Client: The target is an N-acetyltransferase from Macrococcus. Where does my 66-residue minibinder sit on it?

Target: MTYYIRKATYDDIAEIQEVAKVSWHETYEGIIPADIQNKFLNESYNEEMLKKRIDKSILLVATYDNNIVGFVNLSYLLEGNKSLLMAIYILKAYQGKRIGSKLLSEARSYIDTNTKEVTFEVEVEKENTSAIQFYQSKNFVINEEYVDYFYDYPLQTVKMTMRL

Starting binder: MRFFFFFLERPSGSTYLFFFYLFLDDLYDDDSGEDEKREAYRRAEKMNSKELRRALDELKEILRRR

In silico complex, binder last:
Amino acid sequence: MTYYIRKATYDDIAEIQEVAKVSWHETYEGIIPADIQNKFLNESYNEEMLKKRIDKSILLVATYDNNIVGFVNLSYLLEGNKSLLMAIYILKAYQGKRIGSKLLSEARSYIDTNTKEVTFEVEVEKENTSAIQFYQSKNFVINEEYVDYFYDYPLQTVKMTMRL
Amino acid sequence: MRFFFFFLERPSGSTYLFFFYLFLDDLYDDDSGEDEKREAYRRAEKMNSKELRRALDELKEILRRR
Repeated sequence: MTYYIRKATYDDIAEIQEVAKVSWHETYEGIIPADIQNKFLNESYNEEMLKKRIDKSILLVATYDNNIVGFVNLSYLLEGNKSLLMAIYILKAYQGKRIGSKLLSEARSYIDTNTKEVTFEVEVEKENTSAIQFYQSKNFVINEEYVDYFYDYPLQTVKMTMRL
Repeated sequence: MRFFFFFLERPSGSTYLFFFYLFLDDLYDDDSGEDEKREAYRRAEKMNSKELRRALDELKEILRRR
């Protein structure tokens, strides 16, 4: 199986939108109503926002046979030498093939960790034990648990960090 | 099993803090506003997701008027 990882370009926007839409709907089915899911997708993956995410952050795509099958979005260093891991999306058919690990590894390579201590942060759904275990395998640790809200919908949230 | 091992994005505080930063960077586009940008970000770090969504909407409106 041959896949390639590269920086996203504006030509990728429609495929990124589709990957996000499919992945969100499958993840939050039965948890968040579809119209509320679409409100987030329209806020987060509209063309203006995606152009900013491409231009001002680390947004990498994984391609197979010239199709985008996943992506990662990581911020550059923010205040306190922190980088926010915003998204790892892998289409269901391409999961379990280490694409997520490779995406994360390549995204982190854009951050200089040799000259200063860096903290990578991620928020995960508390009940998503598979994602928590994935991040623990990458040396993330749980720091905080809280309820966050998307409109009126409570989200059981775990904040995890990894220091390099 | 319905959980996607690597789907991790959430409509949460970290996501909206990141969006706020992207737009804040446009408001303080260069050197003269670095202290103000840093302080605005520090305040946003303390906000919950509802407060952040409001702050983001306000920031977008400010930028639209420029």

Consultant: It lies across target helices and strands, mainly using its opening loop and first helix. Every structure and binding outcome here is predicted rather than measured. Swaps are always in the binder, and the partners they contact are target residues.

Client: What about phenylalanine 23 to tyrosine with arginine 53 to glutamate?

Consultant: That is predicted to bind worse. Tyr23 in helix 1 adds a hydrogen bond to Glu48, but Glu53 in helix 3 approaches the target's Glu43, possibly causing repulsion.

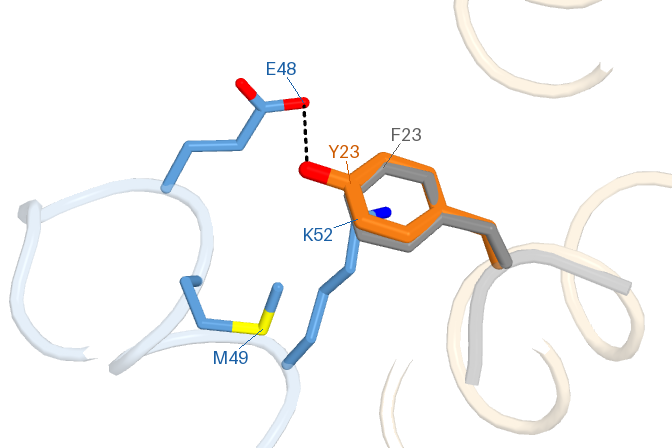
Phenylalanine 23 to tyrosine near Glu48 and Lys52, with the old side chain gray, the new orange and target residues blue. Each close-up shows one of several predicted models, with close polar atoms joined by dashes; the text goes by what most predictions agree on, which may be fewer bonds.

Client: Phenylalanine 6 to methionine, with threonine 15 to tyrosine?

Consultant: The modelled interaction gets weaker. Loop residue 6 loses its packing against Phe134. Tyr15 gains a hydrogen bond to Ser44, but its helix neighbour Tyr16 loses Phe40 and Glu43, suggesting crowding.

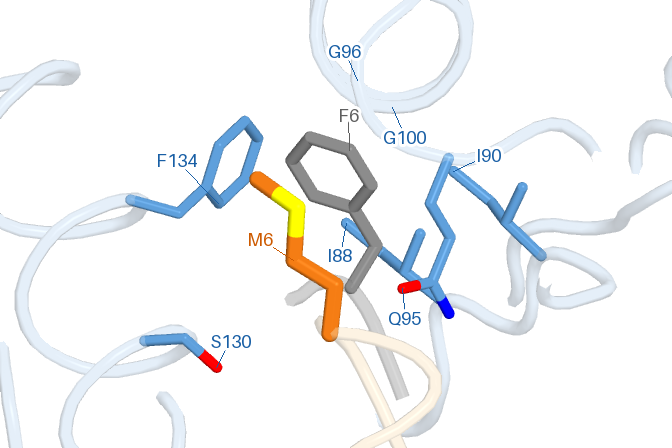
Phenylalanine 6 to methionine near target Gln95 and Phe134.

Client: Phenylalanine 7 to valine and leucine 8 to phenylalanine?

Consultant: Predicted binding is about the same. Val7 trades a backbone hydrogen bond with Ile88 for packing around Trp24, while Phe8 adds Phe134 and Tyr135. These loop changes may offset each other.

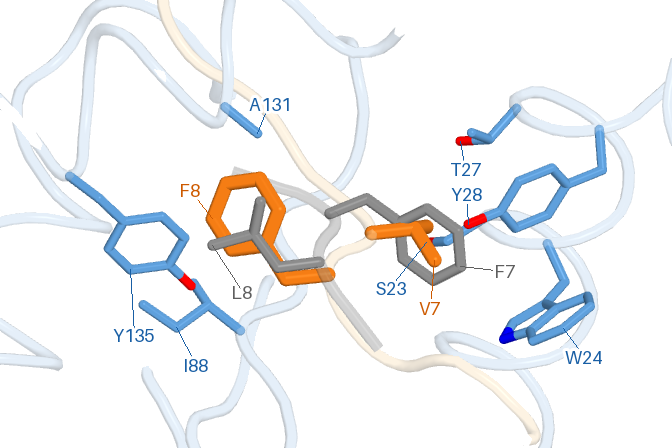
Phenylalanine 7 to valine and leucine 8 to phenylalanine near target Trp24 and Ile88.

Client: Aspartate 26 to tyrosine, plus arginine 53 to methionine?

Consultant: This round is expected to reduce affinity. In helix 1, salt bridges to Lys52 and Lys56 give way to packing, which probably suits those charges less. Met53 rests against Tyr151.

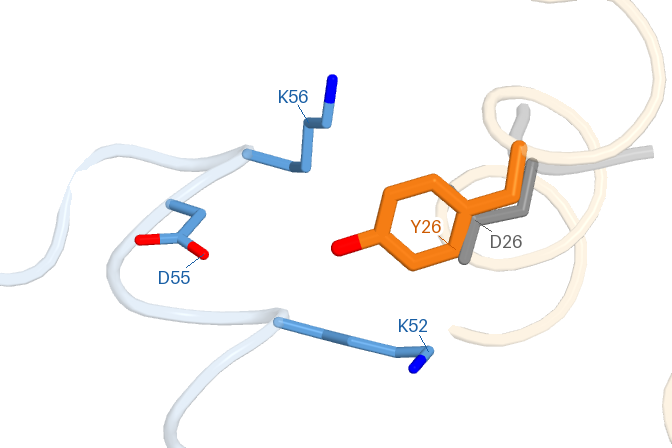
Aspartate 26 to tyrosine near target Lys52 and Lys56.

Client: Phenylalanine 4 to tryptophan and phenylalanine 6 to alanine?

Consultant: Expected affinity hardly moves. Trp4 keeps Gln95, and the loop exchanges packing against Lys92 and Phe134 for backbone hydrogen bonds to Ser130 and Asn128.

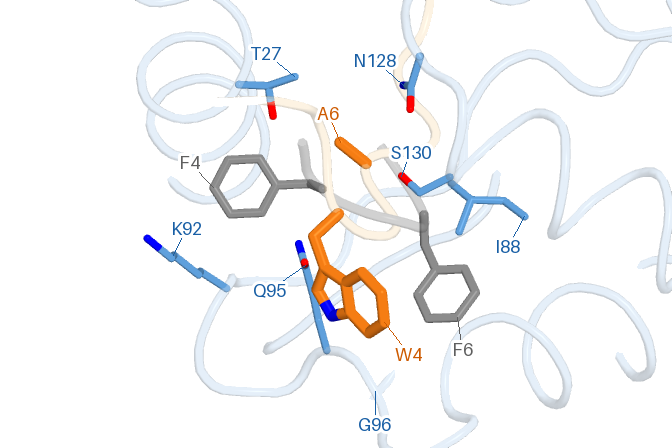
Phenylalanine 4 to tryptophan and phenylalanine 6 to alanine near target Gln95 and Asn128.

Client: Phenylalanine 4 to glutamate with arginine 10 to tyrosine?

Consultant: The modelled interaction holds steady. Glu4 makes little contact. Further along the loop, Tyr10 replaces the salt bridge to Glu125 with a hydrogen bond, so positive charge seems dispensable there.

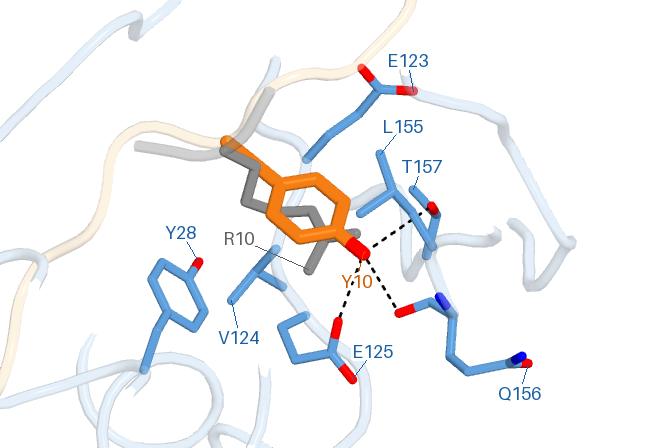
Arginine 10 to tyrosine near target Glu125 and Thr157.

Client: Phenylalanine 7 to leucine and proline 11 to valine?

Consultant: Together they are predicted to weaken binding. Leu7 packs as valine did there, which points suspicion at loop position 11, where Trp24 and Leu155 drop out of contact.

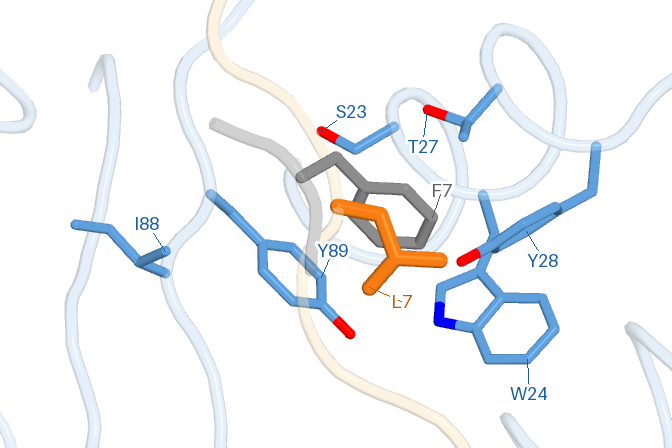
Phenylalanine 7 to leucine near target Trp24 and Tyr28.

Client: Glutamate 9 to proline, with serine 14 to arginine?

Consultant: The pair is predicted to bind worse. Pro9 forfeits the loop's hydrogen bonds to Tyr45 and Tyr89 and its salt bridge to target Arg53. Arg14 pairs with Glu121 but sits near the like-charged Lys82 and Lys159.

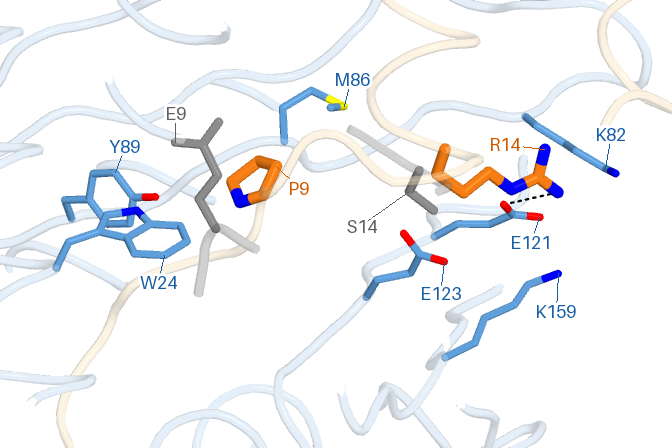
Glutamate 9 to proline and serine 14 to arginine near target Tyr89 and Glu121.

Client: Arginine 10 to glutamine and phenylalanine 23 to tyrosine?

Consultant: This is predicted to bind better, and replaces the starting design as the current lead. Neutral Gln10 hydrogen-bonds to Thr157 and the Glu125 backbone, while Tyr23 keeps its ring packing and adds a hydrogen bond to Glu48. Neither swap can take sole credit.

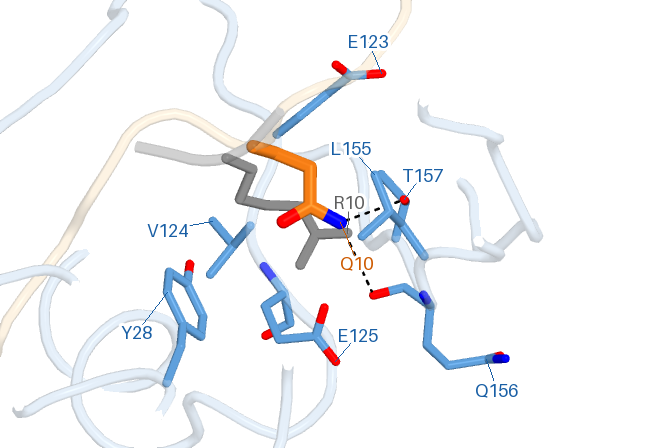
Arginine 10 to glutamine near target Glu125 and Thr157.

Client: From there, phenylalanine 4 to tyrosine and phenylalanine 6 to aspartate?

Consultant: Predicted affinity stays level. Tyr4 adds packing against Gln95 and Gly96, while Asp6 leaves Ile90 and hydrogen-bonds to Gln95. This stretch of loop appears tolerant.

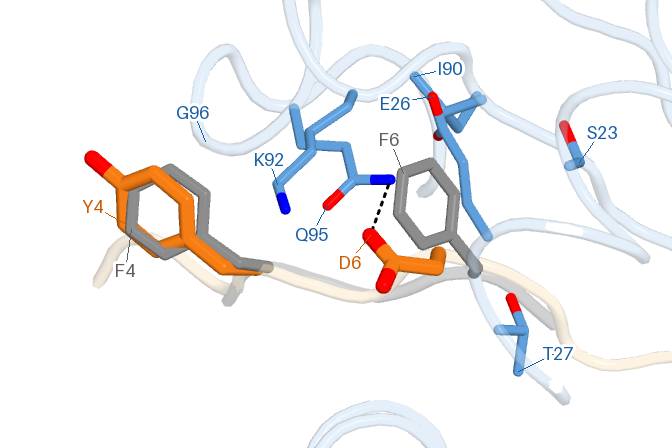
Phenylalanine 4 to tyrosine and phenylalanine 6 to aspartate near target Thr27 and Gln95.

Client: Tyrosine 16 to histidine with leucine 22 to phenylalanine?

Consultant: The modelled interaction gets much weaker. His16 loses Phe40 and the hydrogen bond to Glu43. Bulkier Phe22 touches more of the target, but adjacent binder Tyr23 loses its bond to Glu48. Either helix 1 swap could be responsible.

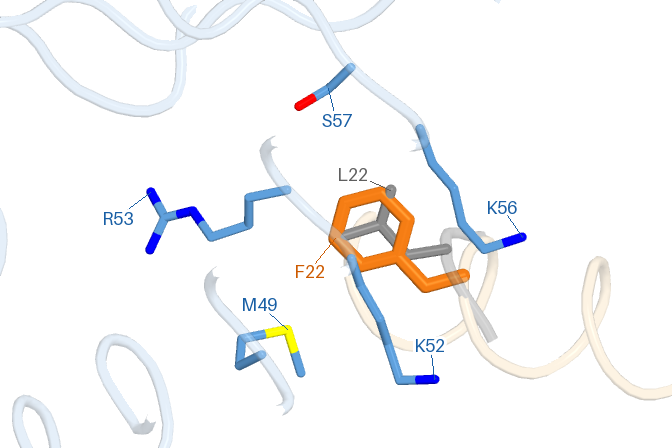
Leucine 22 to phenylalanine near target Met49 and Lys56.

Client: Leucine 8 to tyrosine and phenylalanine 18 to methionine?

Consultant: They are expected to reduce affinity. Tyr8 gains a backbone bond with Ile88 but leaves Ser23, Trp24 and Tyr89, and Met18 in helix 1 leaves Asn73. Poorer packing is a plausible cause.

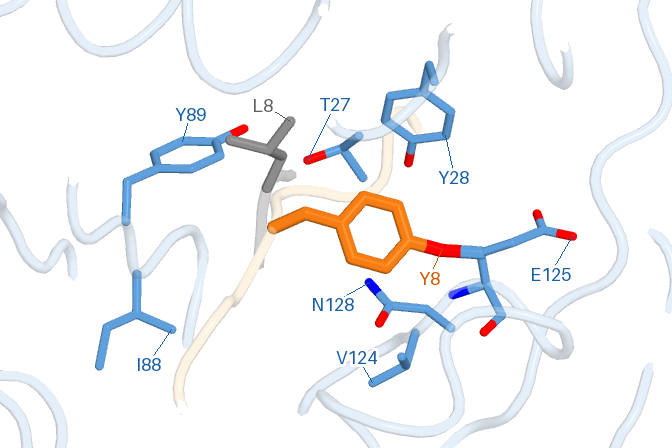
Leucine 8 to tyrosine near target Tyr28 and Ile88.

Client: Glutamate 9 to methionine, plus phenylalanine 18 to tyrosine?

Consultant: Binding is predicted to weaken. Uncharged Met9 cannot keep the salt bridge to target Arg53 and loses the bond to Tyr45. Tyr18 trades Asn73 for Leu78 and Leu84.

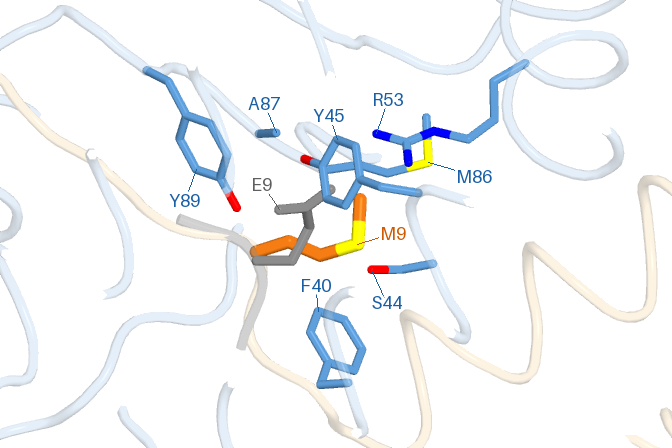
Glutamate 9 to methionine near target Tyr45 and Arg53.

Client: And phenylalanine 18 to tyrosine with aspartate 26 to threonine?

Consultant: That too is predicted to bind worse. Tyr18 hydrogen-bonds to the Lys56 backbone, but Thr26 offers only a hydrogen bond to Lys52 in place of the salt bridges. As in round four, the missing charge may matter.

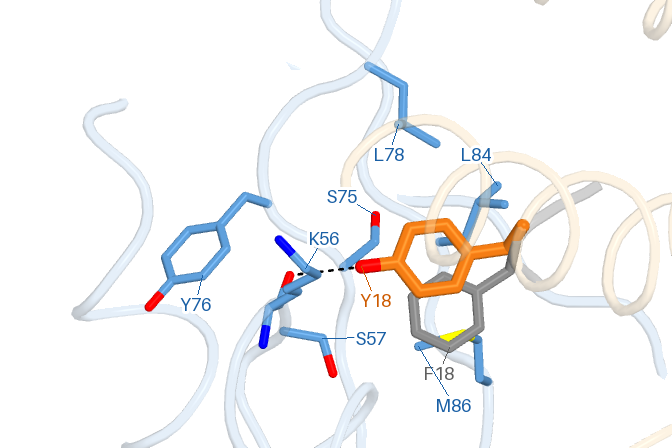
Phenylalanine 18 to tyrosine near target Lys56 and Leu84.

Client: Phenylalanine 3 to alanine and phenylalanine 7 to glycine?

Consultant: Modelled binding is essentially unchanged. Phe3 has no stable partner in the current lead, and Gly7 keeps the backbone bond with Ile88, which needs no side chain.

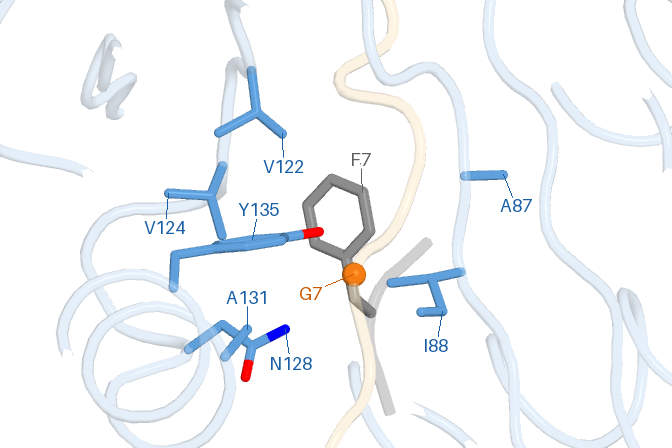
Phenylalanine 7 to glycine near target Ile88 and Ala131.

Client: Proline 11 to glutamine with arginine 42 to asparagine?

Consultant: Expected affinity falls. Gln11 loses Leu155, and binder Gln10 loses its bond to the Glu125 backbone, perhaps because rigid proline shapes the loop. In helix 2, Asn42 also gives up a salt bridge to Glu79.

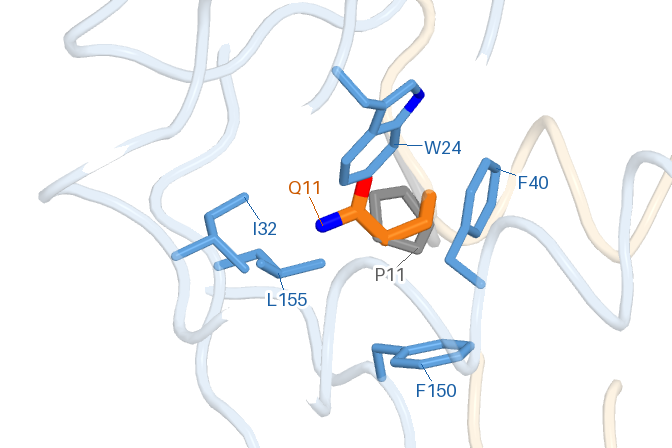
Proline 11 to glutamine near target Trp24 and Leu155.

Client: Serine 14 to methionine and aspartate 25 to glutamine?

Consultant: These are expected to enhance affinity, and both join the current lead. Met14, early in helix 1, exchanges hydrogen bonds to Glu123 for wider packing across the strand residues Leu84, Glu121 and Val122. Gln25 still touches Lys56 without the salt bridge. Methionine's reach may explain the gain, though it is not isolated.

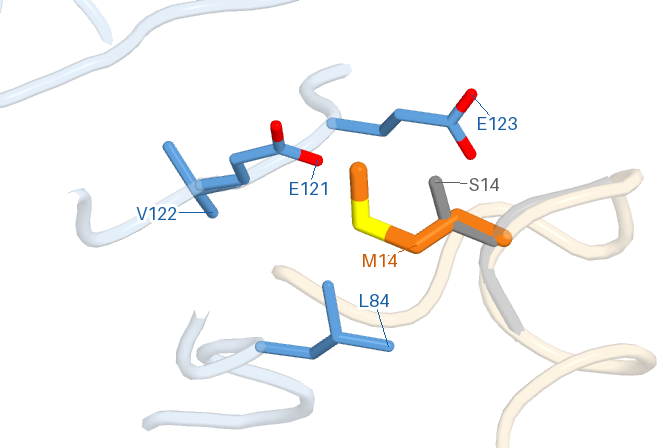
Serine 14 to methionine near target Leu84 and Val122.

Client: Glutamine 10 to arginine with proline 11 to leucine?

Consultant: The modelled interaction weakens. Arg10 regains the Glu125 salt bridge but drops hydrogen bonds to Gln156 and Thr157. Leu11, like valine, loses Trp24 and Leu155.

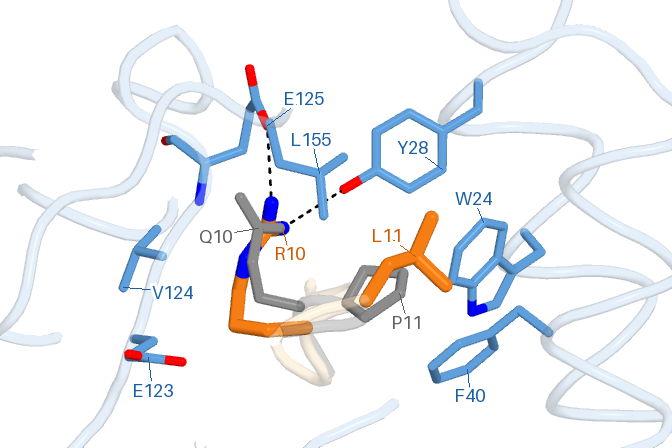
Glutamine 10 to arginine and proline 11 to leucine near target Trp24 and Glu125.

Client: Glutamate 9 to proline and glutamate 45 to glutamine?

Consultant: This round is predicted to weaken binding. Binder position 45 in helix 2 only grazes the target either way, so the likelier cause is Pro9 losing the polar links to target Tyr45, Tyr89 and Arg53 and the backbone bond with Met86.

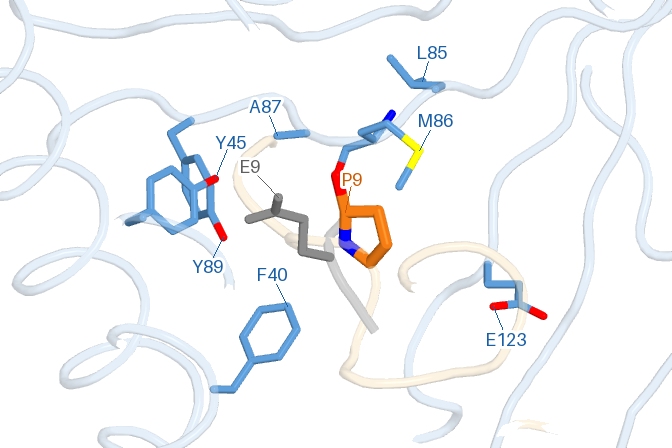
Glutamate 9 to proline near target Tyr45 and Met86.

Client: Which design is best overall?

Consultant: The one carrying arginine 10 to glutamine, serine 14 to methionine, phenylalanine 23 to tyrosine and aspartate 25 to glutamine. It is predicted to bind far better than the start.

Final binder: MRFFFFFLEQPSGMTYLFFFYLYLQDLYDDDSGEDEKREAYRRAEKMNSKELRRALDELKEILRRR

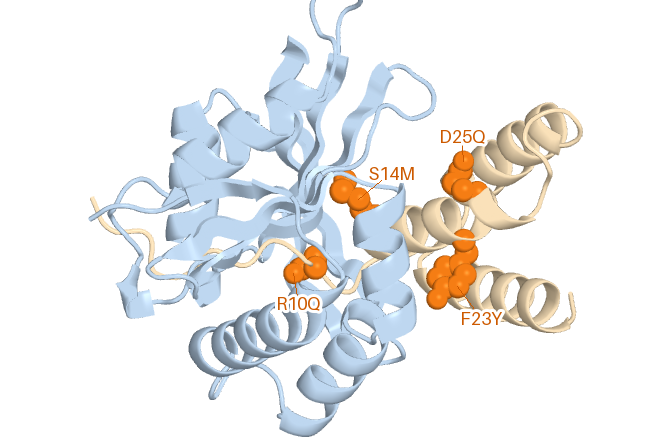
The final complex, with the target pale blue, the binder pale orange and changed side chains as orange spheres.

Client: So what does this target want from a binder?

Consultant: In the loop, the predictions favor glutamate at 9 for target Tyr45, Tyr89 and Arg53, a neutral hydrogen-bonding glutamine at 10, and proline at 11 against Trp24 and Leu155. Along helix 1, they favor flexible, hydrophobic methionine at 14, tyrosines at 16 and 23 to reach target glutamates, phenylalanine at 18, leucine at 22, and an acid at 26 facing Lys52 and Lys56, while 25 can be neutral. Binder positions 3, 4, 6 and 7 look more forgiving.

They argue against replacing Pro11, removing the charge at 9 or 26, and especially combining histidine at 16 with phenylalanine at 22. Because the swaps come in pairs, each single-position preference remains an inference.